Editing a nanobody against a Porphyromonas HicB antitoxin

The target is a HicB family antitoxin from a type II toxin-antitoxin system of Porphyromonas, possibly a single domain of it. The site lies mostly on its beta strands, with adjoining loop and helix residues.

Target sequence: MNTITAHIEGTKSKGFAIYANAFDSVIATDGKTVAEAQANFREAIETTALSYEETGDNDIAQALREAEVEYIYDVSALFSLFKDINASQFIKRTSISNETLRQWRAGQKVPKHRLQEVESAIHQLAEELRAVRLR

Starting nanobody (VHH, 121 residues): QVQLVESGGGLVQAGGSLRLSCTASGYDFDGYIMAWYRQAPGKERELVAAISLFDYELYADSVKGRFTISRDNTKNTVSLQMDSLKPEDTAVYYCNAIDLGSGGGRQHDFWGQGTQVTVSS

This is the structural model for those sequences.
């Protein structure tokens, strides 16, 4: 089973960009939401597969169509997702300061263990939200 | 219209180093991905390295550990440091840039005219 590792990043317009190395070329797309960007990325894969068919590379075309796509988020995509969440309040779920968050938004690299801390806080919030029942 | 201009190619002995540079100019260029591709005679063009606007780097397996891509967004310049060069690295190297600013998820590629790198044994 072929796996394409696709990277999701934020854009200046607070949308999302997706790119991957797929058989010695870059495929890139964008969208206003993650779901839109992912759909556009799958369409780009199909367009690339059609191009390979035209040159007789049918094995590559089939591998592209059968590939599982694994998405990995860059922290910049998180800030686009945060348009619906107050980031300053969210970060209080972690040991990370608002100053560090501000440096992060400005492009400073953050250690991997800090990213893991943010990821855990995101998942905990998701579980809290999933548990909501309204009357 | 966007123009990409490469420089830095040339002839080098195996084991040597070269640094390629590419500068983009034009209106409405976002340069989301900048990349280097190469094409040897009789072979398909292949990705060598790419770098996102947020500095995430992709490398072909054949160049990992030997080549380093970098970009300077203030000058719209991408560079490729090529160390430990081998004769099989001989190719025309092309600068590529991908814009996404058109919307609709459509990738828009720009290409330079290429620069020759020749590695002699």
């Amino acid at each position: 089973m072929n796996t394409i590792t696709a990277h999701i990043e934020g854009t200046k317009s607070k949308g999302f960009a997706i790119y991957a190395n797929a058989f010695d070329s870059v495929i890139a797309t964008d969208g206003k939401t993650v779901a839109e960007a992912q759909a556009n990325f799958r369409e780009a894969i199909e367009t690339t597969a059609l191009s390979y068919e035209e040159t007789g590379d049918n094995d590559i075309a089939q591998a592209l169509r059968e590939a599982e796509v694994e998405y990995i988020y860059d922290v910049s995509a998180l800030f686009s997702l945060f348009k619906d969440i107050n980031a300053s309040q969210f970060i209080k779920r972690t040991s990370i300061s608002n100053e560090t968050l501000r440096q992060w938004r400005a492009g400073q690299k953050v250690p991997k263990h800090r990213l893991q801390e943010v990821e855990s806080a995101i998942h905990q919030l998701a579980e809290e939200l999933r548990a909501v029942r309204l009357r | 219209q966007v123009q990409l201009v490469e420089s830095g190619g040339g002839l080098v002995q195996a084991g040597g180093s070269l640094r390629l540079s590419c500068t983009a100019s034009g209106y409405d260029f976002d340069g989301y991905i900048m990349a280097w591709y190469r094409q040897a005679p009789g072979k398909e063009r292949e990705l060598v390295a790419a770098i996102s606007l947020f500095d995430y780097e992709l490398y072909a397996d054949s160049v990992k550990g030997r080549f380093t891509i970098s970009r300077d967004n203030t000058k719209n310049t991408v560079s490729l440091q090529m160390d430990s060069l081998k004769p099989e690295d001989t190719a025309v190297y092309y600068c590529n840039a991908i814009d996404l600013g058109s919307g609709g998820g459509r990738q828009h590629d720009f290409w330079g005219q290429g620069t020759q790198v020749t590695v002699s044994s």

Residues are numbered sequentially along each chain, without an antibody numbering scheme. All structures and binding effects here come from computation, not measurement.

1. Does changing isoleucine 98 to phenylalanine and leucine 100 to asparagine, both in CDR3, improve the fit to the target? No, predicted binding worsens greatly. In the starting design, Ile98 rests against target Val26, and Leu100 covers target Ala28, Thr29 and Asp30. The variant cannot be placed reliably. A bulky ring may crowd the first contact and a polar amide may weaken the second, but their effects cannot be separated. The start remains the working design.

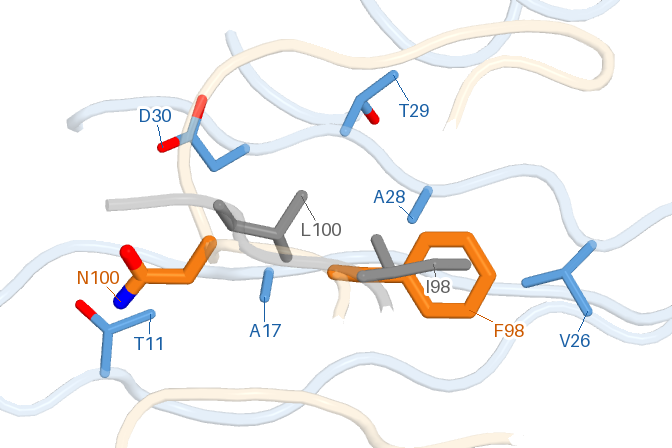
Leucine 100 to asparagine and isoleucine 98 to phenylalanine, with old side chains gray, new ones orange and target residues, including Val26, Ala28 and Asp30, blue. Only one of the repeated predictions is pictured each time, with dashes for its possible hydrogen bonds; a bond that most other predictions lack is treated as absent in the text.

2. Is the nanobody a stronger binder with leucine 58 to threonine in CDR2, plus isoleucine 98 to proline and glycine 105 to lysine in CDR3? No, it is predicted to be far weaker. Leu58 normally touches target Tyr19, and the Gly105 backbone hydrogen-bonds to target Thr29 and Asp30. No dependable complex emerges. Threonine offers less hydrophobic surface, while proline and lysine could each reshape CDR3. The edits are dropped.

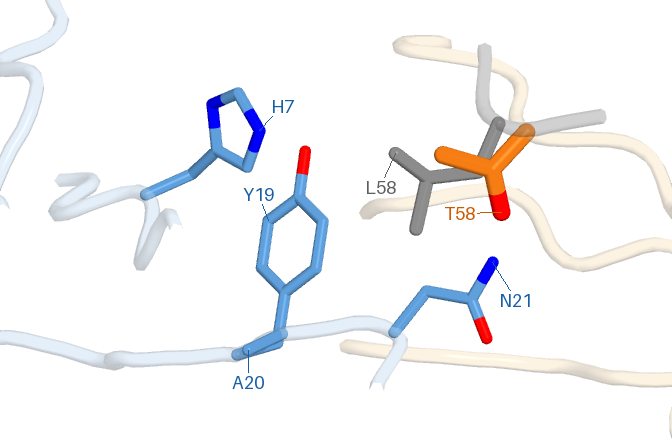
Leucine 58 to threonine, near target His7, Tyr19, Ala20 and Asn21.

3. With phenylalanine 54 to tyrosine in CDR2 and glycine 105 to alanine, does the binder become less sticky? No, it is modelled as about equally sticky. Tyr54 still meets target Glu9 and Ser76 but leaves Gly10. Ala105 trades glycine's hydrogen bonds for contact with target Asn40 and Glu43. Elsewhere, binder Asp30 gains a salt bridge to target Lys12, while binder Tyr32 loses target Glu9 and Ala17. Gains and losses may cancel, and neither edit is kept.

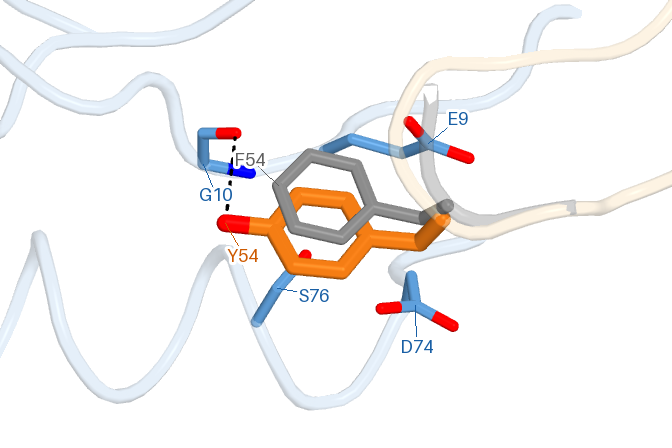
Phenylalanine 54 to tyrosine, near target Glu9, Gly10 and Ser76.

4. How would binding shift with serine 102 to glycine and glutamine 107 to arginine, both in CDR3? It is predicted to strengthen. Ser102 has no lasting partner, whereas the Gly102 backbone hydrogen-bonds to target Asp30, perhaps because glycine lets the loop bend closer. Arg107 keeps glutamine's bond to the backbone of target Val26 but loses that to Ala28. Binder Leu53 gains a backbone bond to target Glu9, and the changes at binder Asp30 and Tyr32 from step 3 recur. Both edits enter the working design, sharing the credit.

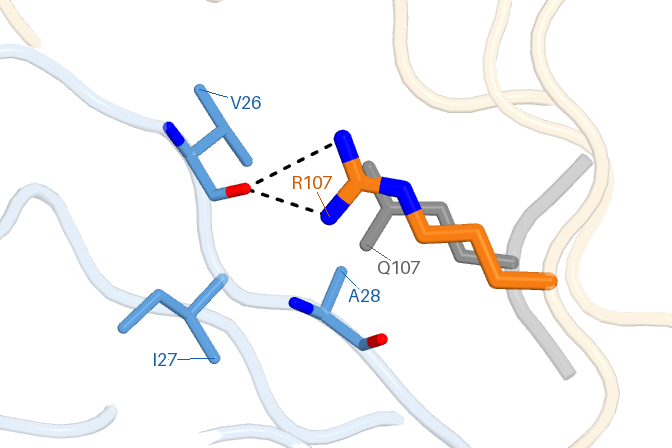
Glutamine 107 to arginine, beside target Val26, Ile27 and Ala28.

5. Do serine 52 to aspartate and tyrosine 59 to threonine in CDR2, with isoleucine 98 to leucine, improve complementarity? No, computed binding is much worse. Ser52 hydrogen-bonds to target Glu9 and Tyr19, while Tyr59 only grazes target Asn21. Aspartate would plausibly repel Glu9, and leucine may fit target Val26 less well, but there is no trustworthy model of the complex to check. The working design stands.

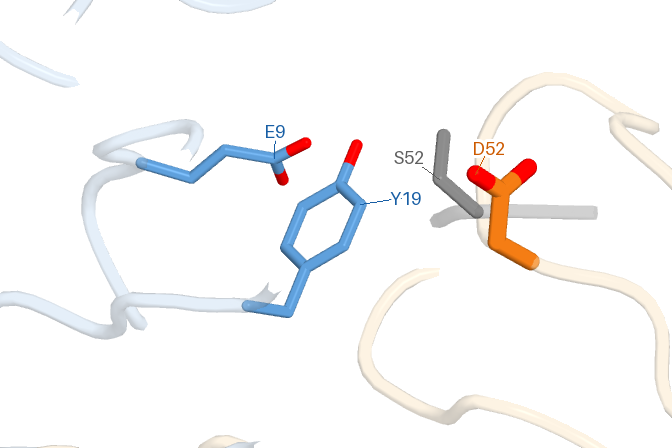
Serine 52 to aspartate, beside target Glu9 and Tyr19.

6. Is a variant with aspartate 30 to serine in CDR1, leucine 53 to arginine in CDR2 and aspartate 99 to arginine in CDR3 a stronger binder? No, it is expected to be far weaker. Ser30 loses the salt bridge to target Lys12, and position 99 has no steady partner either way. Position 53 abandons target Glu9 for a salt bridge and hydrogen bonds with target Asp30, and the nanobody docks differently. Arg53 may be drawing it into a poorer arrangement. The edits are discarded.

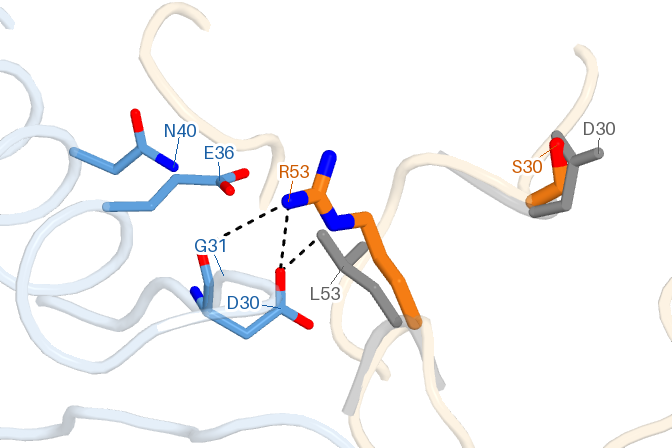
Leucine 53 to arginine and aspartate 30 to serine, with the old binder laid onto the new pose, and target Asp30, Gly31, Glu36 and Asn40.

7. With phenylalanine 54 to methionine, leucine 100 to glutamate and glycine 104 to arginine, does the binder lose stickiness? Yes, it is predicted to be much less sticky. Phe54 lies against target Glu9, Gly10 and Ser76, while Leu100 and the Gly104 backbone in CDR3 both meet target Asp30. The variant finds no convincing placement. Glutamate beside that aspartate is a reasonable suspect, though the other edits may contribute. None is kept.

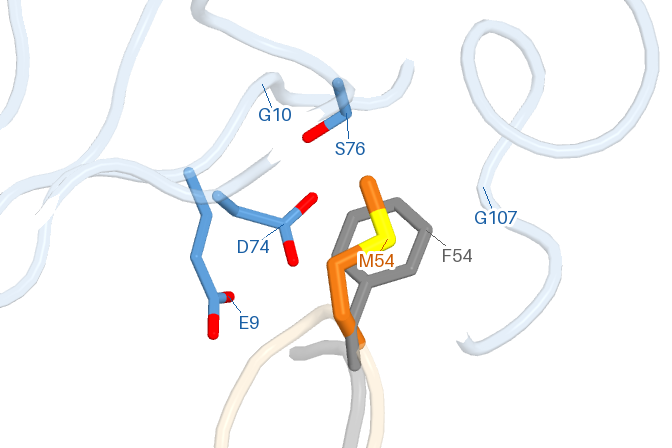
Phenylalanine 54 to methionine, near target Glu9, Gly10 and Ser76.

8. How would binding respond to aspartate 30 to serine and glycine 31 to aspartate in CDR1, with phenylalanine 54 to alanine? It is computed to strengthen. Ser30 replaces the salt bridge to target Lys12 with a hydrogen bond. Asp31 presses against that lysine and bonds to its backbone, where glycine hardly reaches. Ala54 gives up target Gly10 and Ser76 but holds Glu9, suggesting that the ring is dispensable. Although binder Gly102 loses its bond to target Asp30, all three edits join the working design.

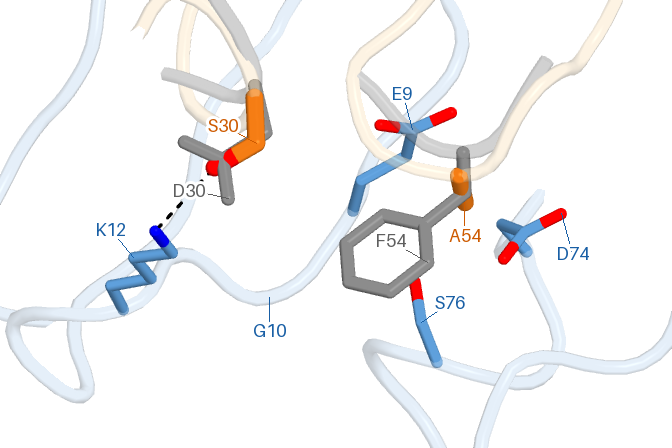
Phenylalanine 54 to alanine and aspartate 30 to serine, with target Glu9, Lys12 and Ser76.

9. Do glycine 102 to arginine and glycine 103 to aspartate improve the interface? No, modelled binding worsens sharply. Gly102 brushes target Ser13 and Asp30, and the Gly103 backbone bonds to that aspartate. Neither replacement holds a target contact. This stretch of CDR3 may need glycine's flexibility, and Asp103 could also be repelled by target Asp30. Both glycines stay.

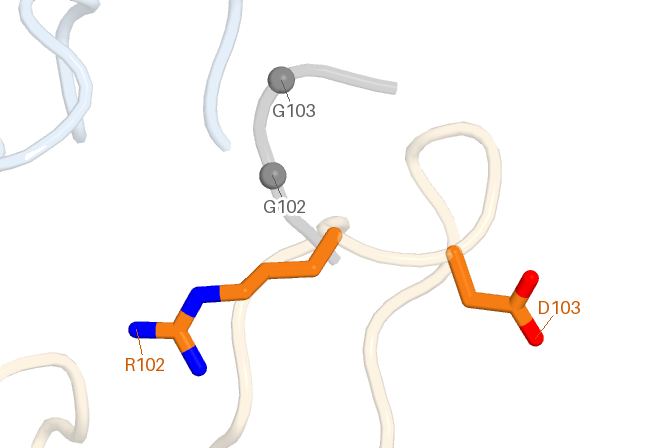
Glycine 103 to aspartate and glycine 102 to arginine, with the old binder laid onto the new pose and no target residue close enough to draw.

10. Is the binder stronger with alanine 54 to leucine and arginine 107 to glutamine? No, it is predicted to be about equivalent. Leu54 keeps target Glu9 and reaches target Gly107. Binder Gln107 regains the backbone of target Ala28, but binder Asp28 loses a salt bridge to target Lys12, and Leu100 leaves target Ala17. Arginine therefore seems inessential, which hints that Gly102 matters in step 4 without isolating it. The working design is unchanged.

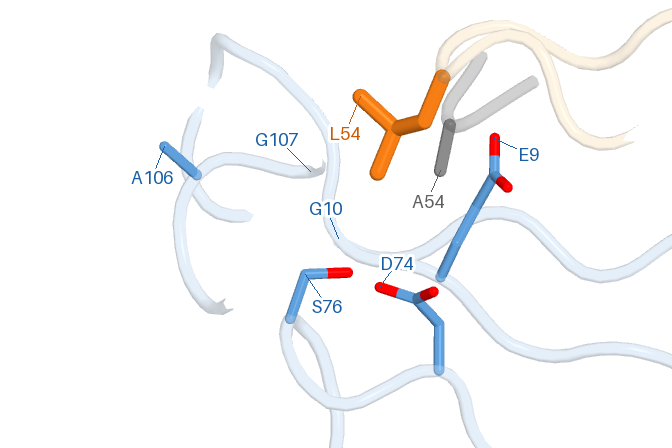
Alanine 54 to leucine, near target Glu9, Ser76 and Gly107.

11. Do serine 52 to asparagine, isoleucine 98 to valine and glycine 102 to alanine make the binder less sticky? Yes, far less so in the prediction. The edits look mild, yet no reliable complex results. Asparagine may be too large for serine's place by target Glu9 and Tyr19, valine may fall short of target Val26, and alanine may restrict the loop. All are dropped.

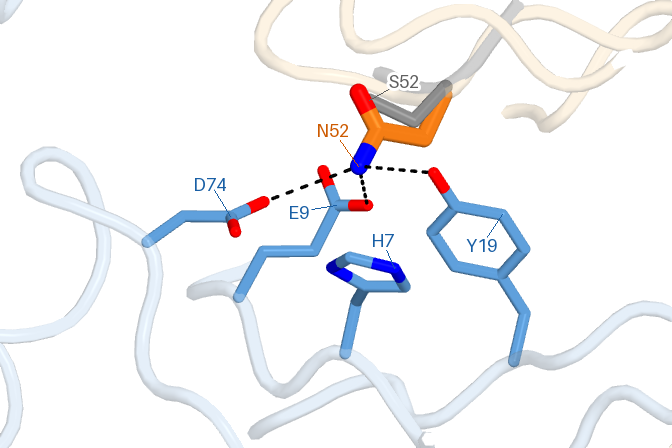
Serine 52 to asparagine, near target His7, Glu9 and Tyr19.

12. How would binding shift with leucine 53 to methionine and tyrosine 56 to glycine in CDR2, plus aspartate 99 to arginine? It is expected to strengthen. Met53 keeps the backbone bond to target Glu9 but loses Thr11, and Gly56 surrenders nearly all of tyrosine's contact with target His7 and Tyr19. Arg99, like the aspartate, has no steady partner. These local contacts do not explain the gain. It may arise elsewhere, as binder Leu58 spreads onto target Ala20 and Asn21, and binder Asp31 forms a salt bridge with target Lys12. The working design takes all three edits.

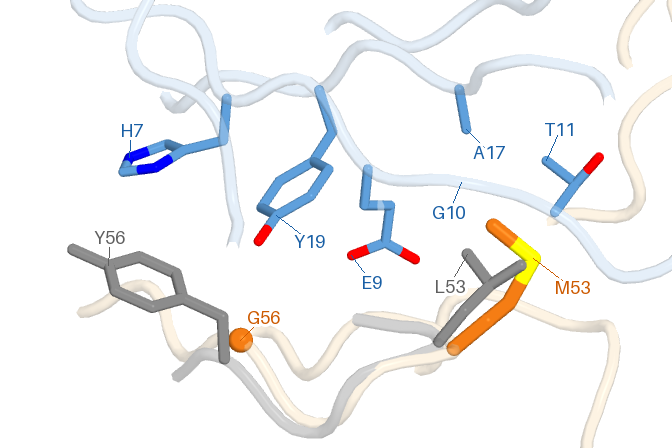
Leucine 53 to methionine and tyrosine 56 to glycine, with target His7, Glu9, Thr11 and Tyr19.

13. Do leucine 100 to isoleucine, glycine 105 to proline and arginine 107 to tyrosine improve the fit of CDR3? No, predicted binding is far worse. Ile100 preserves leucine's contacts, but Pro105 loses the hydrogen bonds to target Thr29 and Asp30, and Tyr107 loses target Val26. Binder Gly101 and Gly102 also release target Asp30. Proline is rigid and lacks a backbone NH, so it plausibly disrupts this network. A new salt bridge from binder Glu57 to target Lys109 does not compensate, and the edits are rejected.

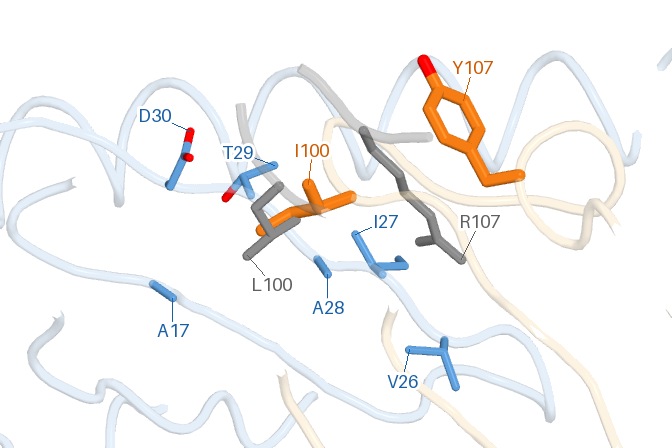
Leucine 100 to isoleucine and arginine 107 to tyrosine, along target Val26 to Asp30.

14. Is a variant with glycine 104 to threonine and histidine 108 to tyrosine, both in CDR3, stronger than the working design? No, its computed binding is about the same. Thr104 retains the backbone bond to target Asp30, and neither residue at 108 steadily engages the target. Position 104 can apparently carry a side chain when its backbone bond survives. Neither edit is adopted.

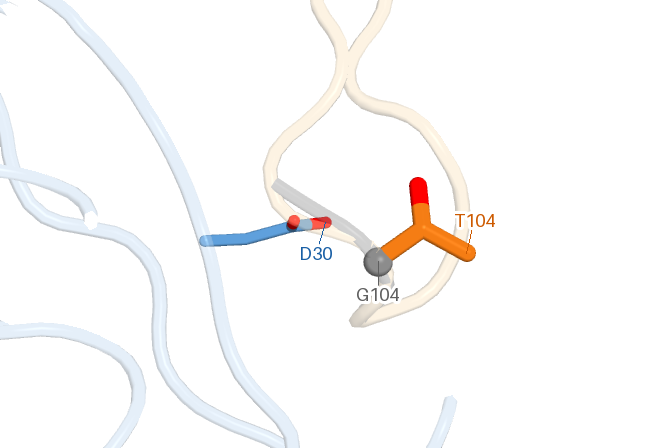
Glycine 104 to threonine, beside target Asp30.

15. With isoleucine 33 to threonine in CDR1, serine 52 to glycine and glycine 104 to serine, does the binder become less sticky? Yes, it is modelled as much less sticky. Thr33 leaves target Tyr19, Gly52 loses the bonds to target Glu9 and Tyr19, and Ser104 loses target Asp30. The nanobody shifts, also breaking its salt bridge to target Lys12. Since threonine is tolerated at 104, the lost hold around Tyr19 seems the likelier cause. The edits are discarded.

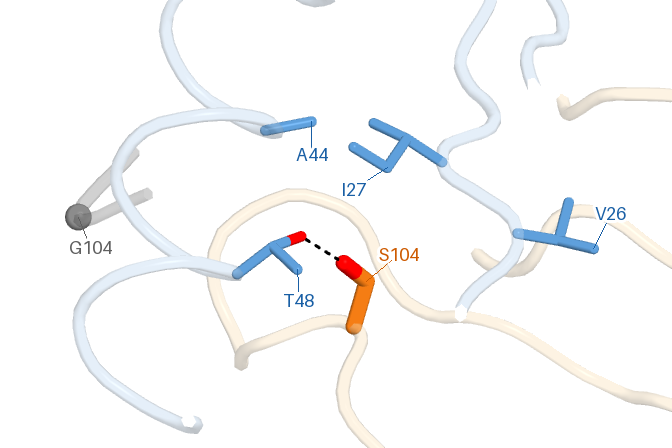
Glycine 104 to serine, with the old binder laid onto the new pose, and target Val26, Ile27, Ala44 and Thr48.

The best design is that of step 12, predicted to bind far better than the start. From steps 4, 8 and 12 it carries Ser30, Asp31, Met53, Ala54, Gly56, Arg99, Gly102 and Arg107.

Final sequence: QVQLVESGGGLVQAGGSLRLSCTASGYDFSDYIMAWYRQAPGKERELVAAISMADGELYADSVKGRFTISRDNTKNTVSLQMDSLKPEDTAVYYCNAIRLGGGGGRRHDFWGQGTQVTVSS

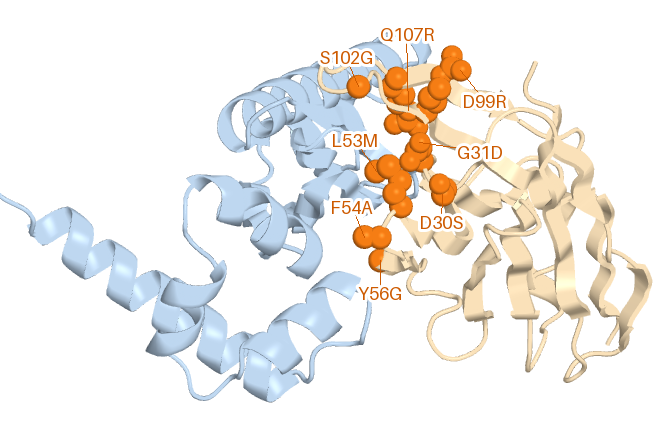
The final complex, with the target pale blue, the binder pale orange and side chains that differ from the start as orange spheres.

The predictions favor a binder that follows the target from Asp24 to Asp30. Framework Tyr37 and Leu47, never edited, hold one end. Aliphatic Ile98 and Leu100 cover the strand, arginine or glutamine at 107 bonds to its backbone, and a flexible, glycine-rich run from 101 to 105 offers backbone bonds to target Asp30. Around target Tyr19 and Glu9, they favor hydrophobic Ile33 and Leu58, a small hydroxyl at 52 and backbone bonds from 53 and 54, with no need for rings at 54 or 56. Polar Ser30 and acidic Asp31 suit target Lys12.

They disfavor acidic side chains next to target Glu9 or Asp30, proline in CDR3, and charged residues at binder positions 53, 102 or 103. Every variant replacing binder Ser52, Ile98 or Leu100 is predicted to bind far worse. Those edits always come with others, so no single one is proven harmful, but these residues are the safest to preserve.